Target, a 2Fe-2S iron-sulfur cluster binding domain-containing protein from Heliobacteriaceae: MIPVTFVTHDGEISVQAAEGTTLLEAGLKNGVDIEYSCKDGRCGVCQVTVLEGEENLSEPDIDEVDELFDRIDDGVRLACKAVILGPVKIRVR

Starting antibody Fv: VH: EVQLVESGGGLVKPGGSLRLSCAASGFTLSFYNMHWVRQTPEKRLEWVATIILRVNRTYFPDSVKGRFTISRDNAKNSLYLQMNSLRAEDTAVYYCARLMFGETADGPIVKVVWGQGTTVTVSS VL: DIVMTQTPLSLSVTPGQPASISCKSSQRLLAYGGIYYLNWYLQKPGQSPQLLIYYASNRNSGVPDRFSGSGSGTDFTLKISRVEAEDVGVYYCMQRVQAPLTFGGGTKVEIK

Folding the sequences together gives this model.
């Protein structure tokens, strides 16, 4: 199990996630209010900001990069595409 | 000290080719998305190329797509813009730039650097 | 493409007086998280562009507090509360919501 912290406007939510789950799956299973629609990276609704541990997420694929463009360098990821490989701190909305 | 230094500009005839270089110092170029932006004689700024180095993907506006390519040499910490089939409207000062607007738990991190520019003149 | 329209094209300002520059976009610049991806740059004579404001209203490090950015949606403003001689140059807004990255046409600020 991997520690994941979600930073929301109401405070931080710390959860334990299995390696290989997406940020969206981990958030939804633990009551984190992450917005989503398509779940395949085409709509851009599930954007989150990686505050710590970006190296512990799967590399973005072409679809994620095409959606985010240069904002990928700002630490923005799609929660439905980003796979948890280690500890990470994520800002949601 | 963080710097970008462009070179390789000059006078070239329409239809010709030119390769611009951008040498980075004070940071590792391969860790950042890098951009080329040009300034026309009328002082308008136009984006012309981006390389997203994390996934090695390049982007261009329609005005230069198919004619320009962007690449890098990590050993030399340098970025390149290859310009082919040049036209009079490509006349400009060409800048390379790092345009990062990141965020950490401690707040925003802004890492914006522009070079001094190199002049390209396309004229008969 | 998102078209960025700046007005005025030039300003001639008495030292110590305020200046205001408008930037209007053809599409909303709001991205996820409530962030407006609108930047302001100043290009002083003979220099490359330098970042003044990011995310529509945040001053970059080292930028004097007489500079302020505001706006939302498609309408954005850069204000200089008291123009000084060192503020002379061309001001550009830029959007980075989507490719192609686009700039306003520029506003030249001069001292009269």
């Amino acid at each position: 199990m991997i520690p994941v912290t979600f930073v929301t406007h109401d405070g931080e939510i710390s959860v334990q996630a299995a390696e290989g789950t997406t940020l969206l799956e981990a958030g939804l299973k633990n009551g984190v209010d992450i917005e989503y629609s398509c779940k395949d990276g085409r709509c851009g609704v599930c954007q989150v900001t990686v505050l710590e541990g970006e190296e512990n997420l799967s590399e973005p694929d072409i679809d994620e990069v095409d959606e985010l463009f240069d904002r990928i360098d700002d630490g923005v990821r799609l929660a439905c595409k980003a796979v948890i490989l280690g500890p990470v701190k994520i800002r949601v909305r | 000290e963080v710097q970008l230094v462009e070179s390789g500009g000059g006078l070239v005839k329409p239809g010709g080719s030119l390769r611009l270089s951008c040498a980075a110092s004070g940071f590792t170029l391969s860790f950042y998305n890098m951009h080329w932006v040009r300034q026309t004689p009328e002082k308008r700024l136009e984006w012309v190329a981006t390389i997203i180095l994390r996934v090695n993907r390049t982007y261009f506006p329609d005005s230069v797509k198919g004619r320009f390519t962007i690449s890098r040499d990590n050993a030399k910490n340098s970025l390149y813009l290859q310009m082919n089939s040049l036209r009079a409207e490509d006349t400009a000062v060409y800048y390379c730039a790092r345009l990062m607007f990141g965020e950490t738990a401690d707040g925003p991190i802004v890492k914006v650097v522009w070079g001094q520019g190199t002049t390209v003149t396309v004229s008969s | 493409d998102i078209v960025m329209t700046q007005t005025p094209l030039s300003l001639s300002v008495t030292p110590g007086q305020p200046a205001s520059i408008s930037c209007k976009s053809s599409q909303r610049l709001l991205a996820y998280g409530g962030i407006y991806y609108l930047n302001w740059y100043l290009q002083k004579p003979g220099q490359s562009p330098q970042l003044l404001i990011y995310y529509a209203s945040n001053r970059n490090s080292g930028v004097p507090d007489r500079f302020s950015g505001s706006g939302s949606g498609t309408d954005f403003t850069l204000k200089i509360s008291r123009v000084e001689a060192e503020d002379v140059g061309v001001y550009y807004c830029m959007q980075r919501v989507q490719a192609p990255l686009t700039f306003g046409g520029g506003t030249k600020v001069e001292i009269k």

The site centres on an acidic, largely helical stretch of the target, where Asp66, Asp70, Asp73 and Asp74 lie alongside hydrophobic Val65 and Phe69 and basic Arg71. Antibody residues are marked heavy or light, and unmarked residues are the target's. Numbering is sequential along each chain. All structures and binding outcomes here are computed predictions, and none comes from an assay.

## Heavy position 102

What does heavy Gly102→Lys do in CDR-H3, where glycine only grazes Asp74?

The substitution is predicted to be beneficial, and this variant becomes the working design. Lysine packs against Asp74 and forms a salt bridge with Glu54, so its reach and positive charge probably suit this acidic patch.

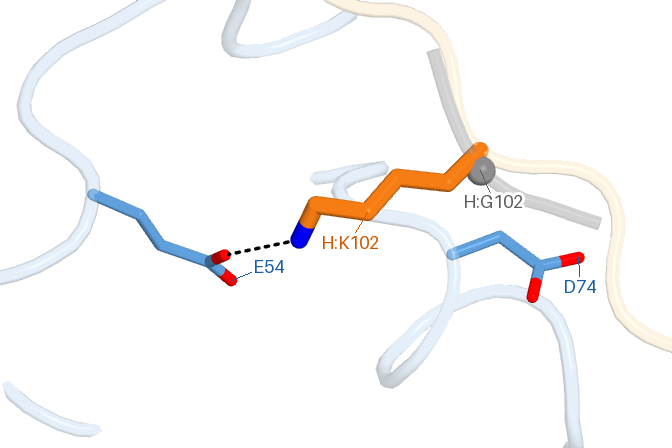
Heavy Gly102→Lys, with the old residue in gray, the new side chain in orange, and target Glu54 and Asp74 in blue. Throughout, dashed lines are the polar contacts of just the one model drawn; the discussion ignores those that don't recur across predictions.

## Heavy 52 and light 33

How does heavy Ile52→Glu + light Gly33→Val fare? The CDR-H2 isoleucine rests on Asp70, while the CDR-L1 glycine brushes Arg91, Val92 and Arg93.

It ranks far worse, with no reliable pose to inspect. A carboxylate beside Asp70 could be repelled, but valine might also strain its loop.

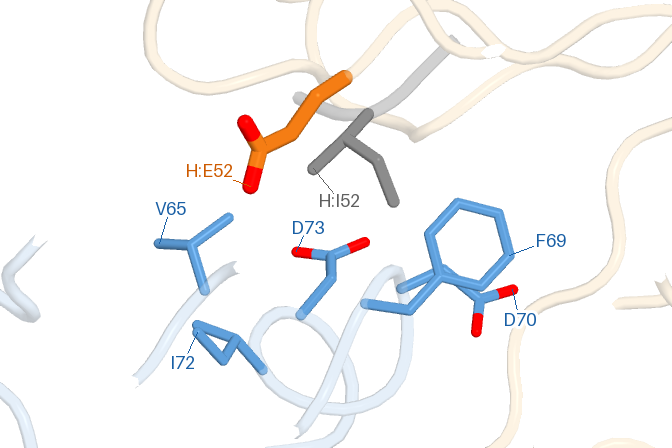
Heavy Ile52→Glu, with target Val65, Phe69, Asp70 and Asp73.

## Heavy positions 100 and 102

What follows from heavy Met100→Asp + heavy Lys102→Arg? In CDR-H3, methionine lightly touches Asp74, and lysine contacts Glu54 and Asp74.

The pair is predicted to be deleterious. Arginine keeps both contacts and adds Gly75, while the new aspartate sits near Asp73. Repulsion between the acids is plausible, though the two effects cannot be separated.

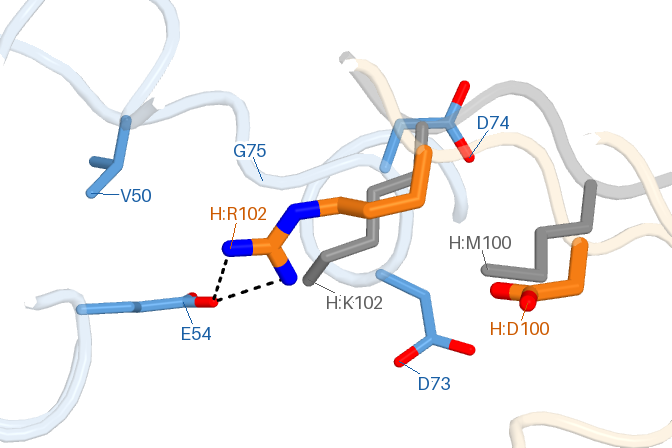
Heavy Met100→Asp + heavy Lys102→Arg, with target Glu54, Asp73, Asp74 and Gly75.

## Heavy position 52

What happens with heavy Ile52→Phe, replacing a side chain that lies against Asp70?

The variant ranks worse. The ring meets Val65 and Phe69, but hydrogen bonds disappear between heavy Asn33 and Asp70, and from the backbones of heavy Leu53 and heavy Arg54 to Asp73. The extra bulk may shift how the antibody sits.

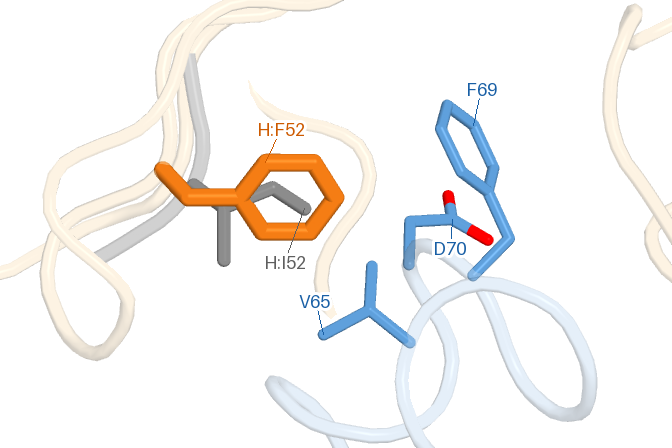
Heavy Ile52→Phe near target Val65, Phe69 and Asp70, with the old binder laid onto the new pose.

## Heavy positions 33 and 105

How does the site respond to heavy Asn33→Tyr + heavy Ala105→Phe? The CDR-H1 asparagine hydrogen-bonds to the Asp70 backbone and touches Asp73, and the CDR-H3 alanine meets Glu52.

The pair is predicted to be strongly deleterious, and its pose is too uncertain to interpret. Either large ring might crowd the interface.

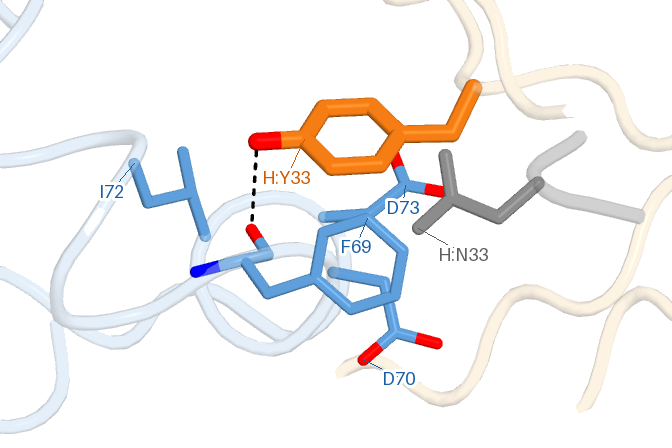
Heavy Asn33→Tyr, with target Phe69, Asp70, Ile72 and Asp73.

## Heavy position 105

What about heavy Ala105→Val alone, at that contact with Glu52?

It is predicted to be neutral, so alanine stays. Valine also reaches Leu51 and Lys89, while light Arg96 loses a backbone hydrogen bond to Arg71. There seems to be room for a slightly larger residue, without net benefit.

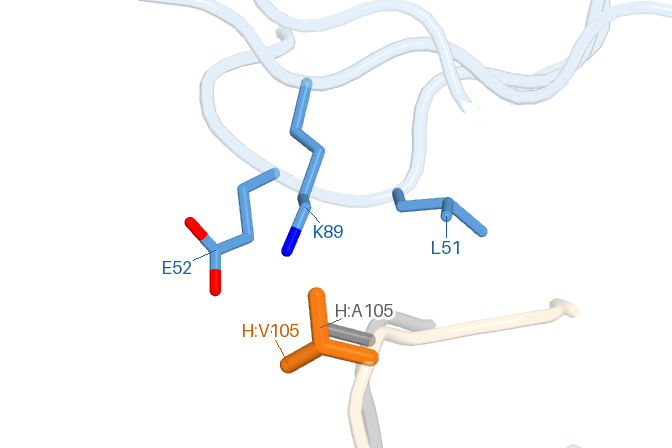
Heavy Ala105→Val, with target Leu51, Glu52 and Lys89.

## Light position 35

Does light Ile35→Trp matter in CDR-L1, where isoleucine skims Thr49 and Arg91?

The variant ranks about the same and is set aside. Tryptophan makes only marginal contact with Arg91, suggesting that this position is peripheral.

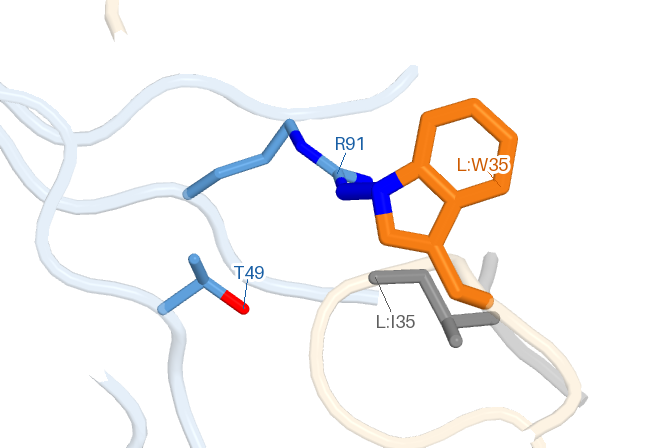
Light Ile35→Trp, with target Thr49 and Arg91.

## Light position 33

What comes of light Gly33→Asp, where glycine lies at the fringe of Arg91, Val92 and Arg93?

It ranks better and joins the working design. Aspartate forms a salt bridge with Arg71 and packs against Gln47, and light Tyr55 gains a hydrogen bond to Asp74. These gains apparently outweigh the loss of heavy-chain hydrogen bonds to Asp70 and Asp73: even an acidic site can offer a positive partner.

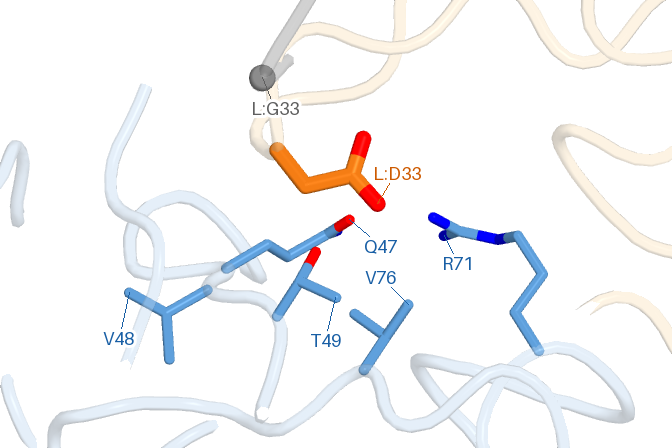
Light Gly33→Asp near target Gln47, Arg71 and Val76, with the old binder laid onto the new pose.

## Heavy positions 35 and 100

Where does heavy His35→Ala + heavy Met100→Asp rank? The CDR-H1 histidine presses against Asp70, and methionine now grazes Asp73.

It ranks worse than the working design. Neither new residue keeps a steady target contact. The cost may come from losing histidine's packing, adding negative charge near an acidic surface, or both.

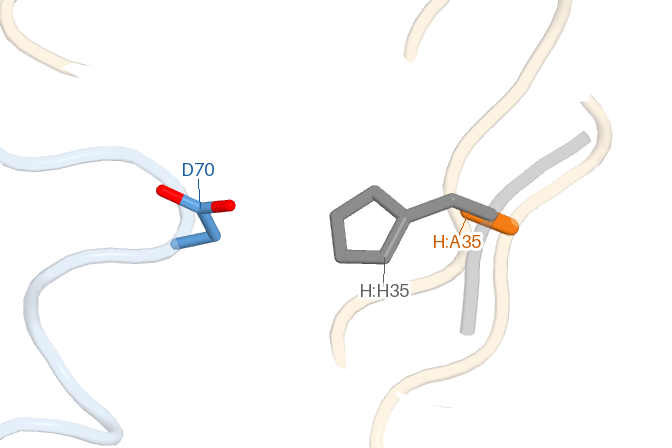
Heavy His35→Ala, with target Asp70.

## Light position 97

What does light Val97→Leu change in CDR-L3, where valine scarcely reaches Arg71?

The prediction is neutral, and valine is retained. Leucine touches Arg71 just as faintly, so its extra carbon appears to add nothing useful.

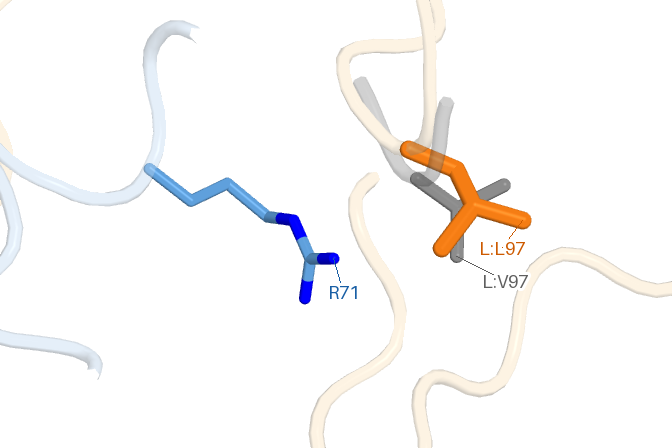
Light Val97→Leu, with target Arg71.

## Heavy positions 100 and 101

How does heavy Met100→Gly + heavy Phe101→Ile compare? Both old CDR-H3 residues brush Asp73, and phenylalanine also skirts Asp74.

Predicted to be beneficial, the pair enters the working design. The isoleucine backbone hydrogen-bonds to Asp74, and although glycine makes only faint contacts, heavy Asn33 and heavy His35 gain hydrogen bonds to Asp70. Less bulk may let the loops settle against the helix.

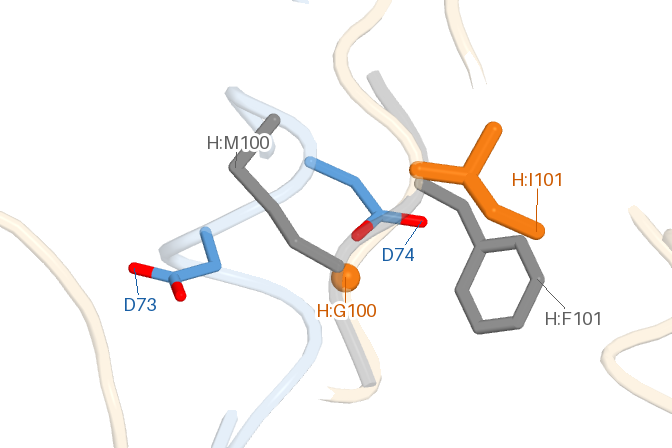
Heavy Met100→Gly + heavy Phe101→Ile, with target Asp73 and Asp74.

## Light positions 32 and 34

What is the effect of light Tyr32→Thr + light Gly34→Ala? In CDR-L1, tyrosine lies across Gly44, Val45 and Gln47, and glycine just reaches Arg93.

This variant ranks worse. Threonine hydrogen-bonds to Gln47 and the Gly44 backbone, alanine stays marginal, and heavy Arg54 loses its salt bridge with Glu54. The new bonds may not replace the ring's packing, or the loop may need glycine's flexibility.

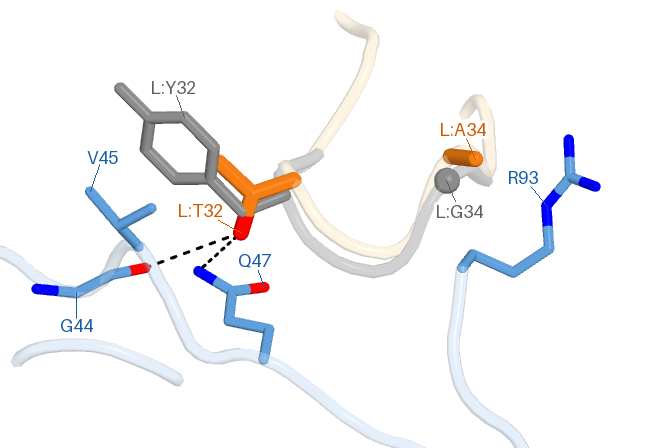
Light Tyr32→Thr + light Gly34→Ala, with target Gly44, Val45, Gln47 and Arg93.

## Heavy 52 and light 33 revisited

What does heavy Ile52→Phe + light Asp33→Asn do? Isoleucine now rests on Val65 and Phe69, while aspartate pairs with Arg71 and touches Gln47 and Val76.

The combination is predicted to be deleterious. Phenylalanine keeps the same partners, but asparagine retains only Gln47, and light Tyr55 loses its bond to Asp74. The missing salt bridge probably matters, although phenylalanine alone also ranks worse in an earlier background.

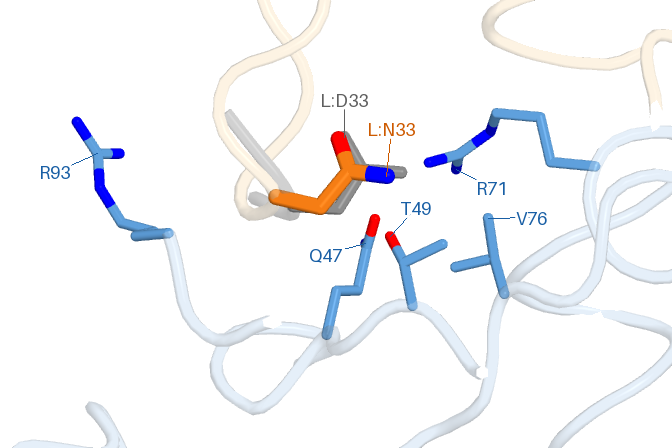
Light Asp33→Asn, with target Gln47, Arg71 and Val76.

## Heavy position 101

What if heavy Ile101→Phe restores the ring where isoleucine's backbone bonds to Asp74?

The reversal ranks worse. Phenylalanine keeps that bond and packs against Asp74, but heavy Ile52 loses Phe69, and heavy Arg54 loses Glu54 and Pro60. Isoleucine is thus favored beside heavy Gly100, perhaps because the ring disturbs the seating of CDR-H2.

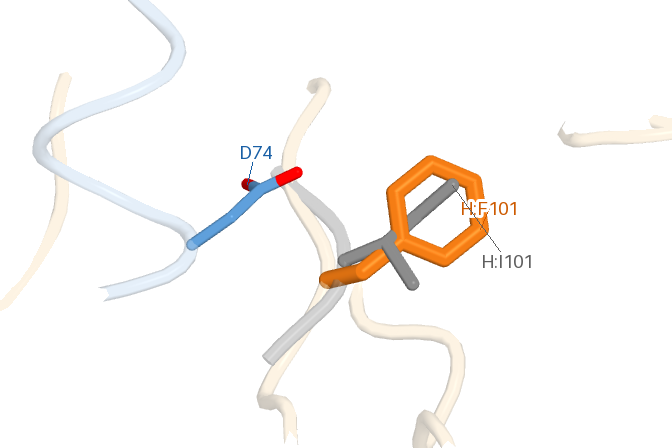
Heavy Ile101→Phe, with target Asp74.

## Light position 96

How does light Arg96→Gln fare? This CDR-L3 arginine forms salt bridges with Asp70 and Asp74 and hydrogen-bonds to the Asp70 backbone.

The substitution is predicted to be deleterious. Glutamine touches and hydrogen-bonds to Asp70 but cannot form salt bridges, and heavy Arg54 also loses Glu54. Positive charge likely matters beside these aspartates.

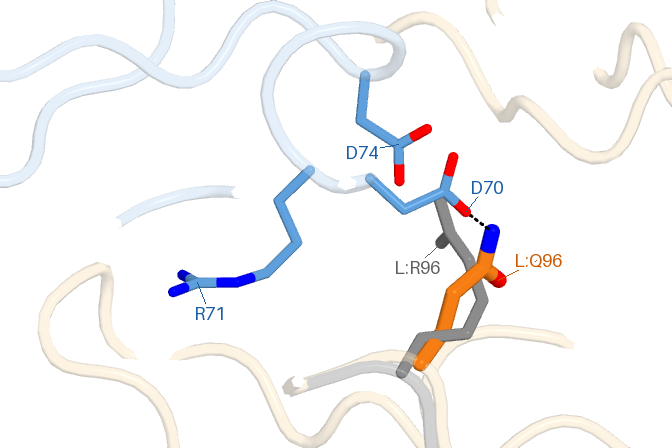
Light Arg96→Gln, with target Asp70, Arg71 and Asp74.

## Heavy position 103

What results from heavy Glu103→Val? The CDR-H3 glutamate contacts Thr49, forms a salt bridge with Arg91 and shares a backbone hydrogen bond with Asp74.

It ranks about level, so glutamate stays. Valine keeps only the Thr49 contact, and the contacts do not explain why the losses cost so little.

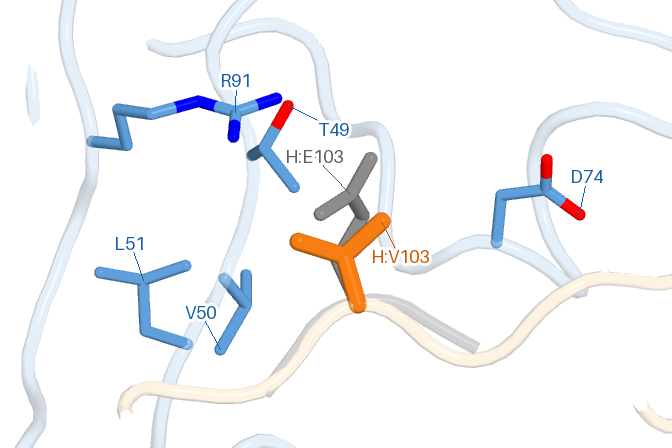
Heavy Glu103→Val, with target Thr49, Asp74 and Arg91.

## The resulting design

The best design overall: VH: EVQLVESGGGLVKPGGSLRLSCAASGFTLSFYNMHWVRQTPEKRLEWVATIILRVNRTYFPDSVKGRFTISRDNAKNSLYLQMNSLRAEDTAVYYCARLGIKETADGPIVKVVWGQGTTVTVSS VL: DIVMTQTPLSLSVTPGQPASISCKSSQRLLAYDGIYYLNWYLQKPGQSPQLLIYYASNRNSGVPDRFSGSGSGTDFTLKISRVEAEDVGVYYCMQRVQAPLTFGGGTKVEIK

It carries heavy Met100→Gly + heavy Phe101→Ile + heavy Gly102→Lys + light Gly33→Asp. It ranks far better than the start, and its interface is predicted with confidence.

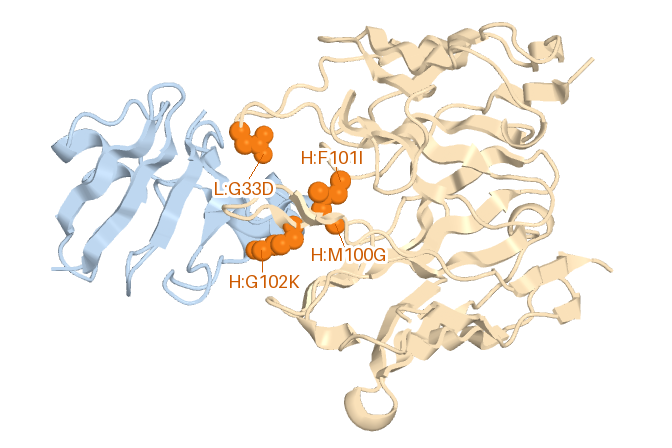
The final complex, with the target pale blue, the binder pale orange and side chains that differ from the start as orange spheres.

## What does this target want from a binder?

The predictions favor locally matched charges: heavy Lys102 by Glu54, light Arg96 by Asp70 and Asp74, and light Asp33 by Arg71. Heavy Arg54 and heavy Arg57, never varied, add modelled salt bridges.

Around Phe69, the modelled packing comes from heavy Trp47, heavy Thr50, heavy Ile52, heavy Tyr59, light Ala99 and light Leu101. Isoleucine is preferred to phenylalanine at heavy 52 and heavy 101, the latter alongside glycine at heavy 100. Polar heavy Asn33 and heavy His35 at Asp70, and aromatic light Tyr32, appear worth keeping, though that evidence comes from paired substitutions.

The predictions disfavor variants that place acids near Asp70 or Asp73, or add large rings against this helix. Extra hydrophobic bulk at heavy 105, light 35 or light 97 brings no predicted gain.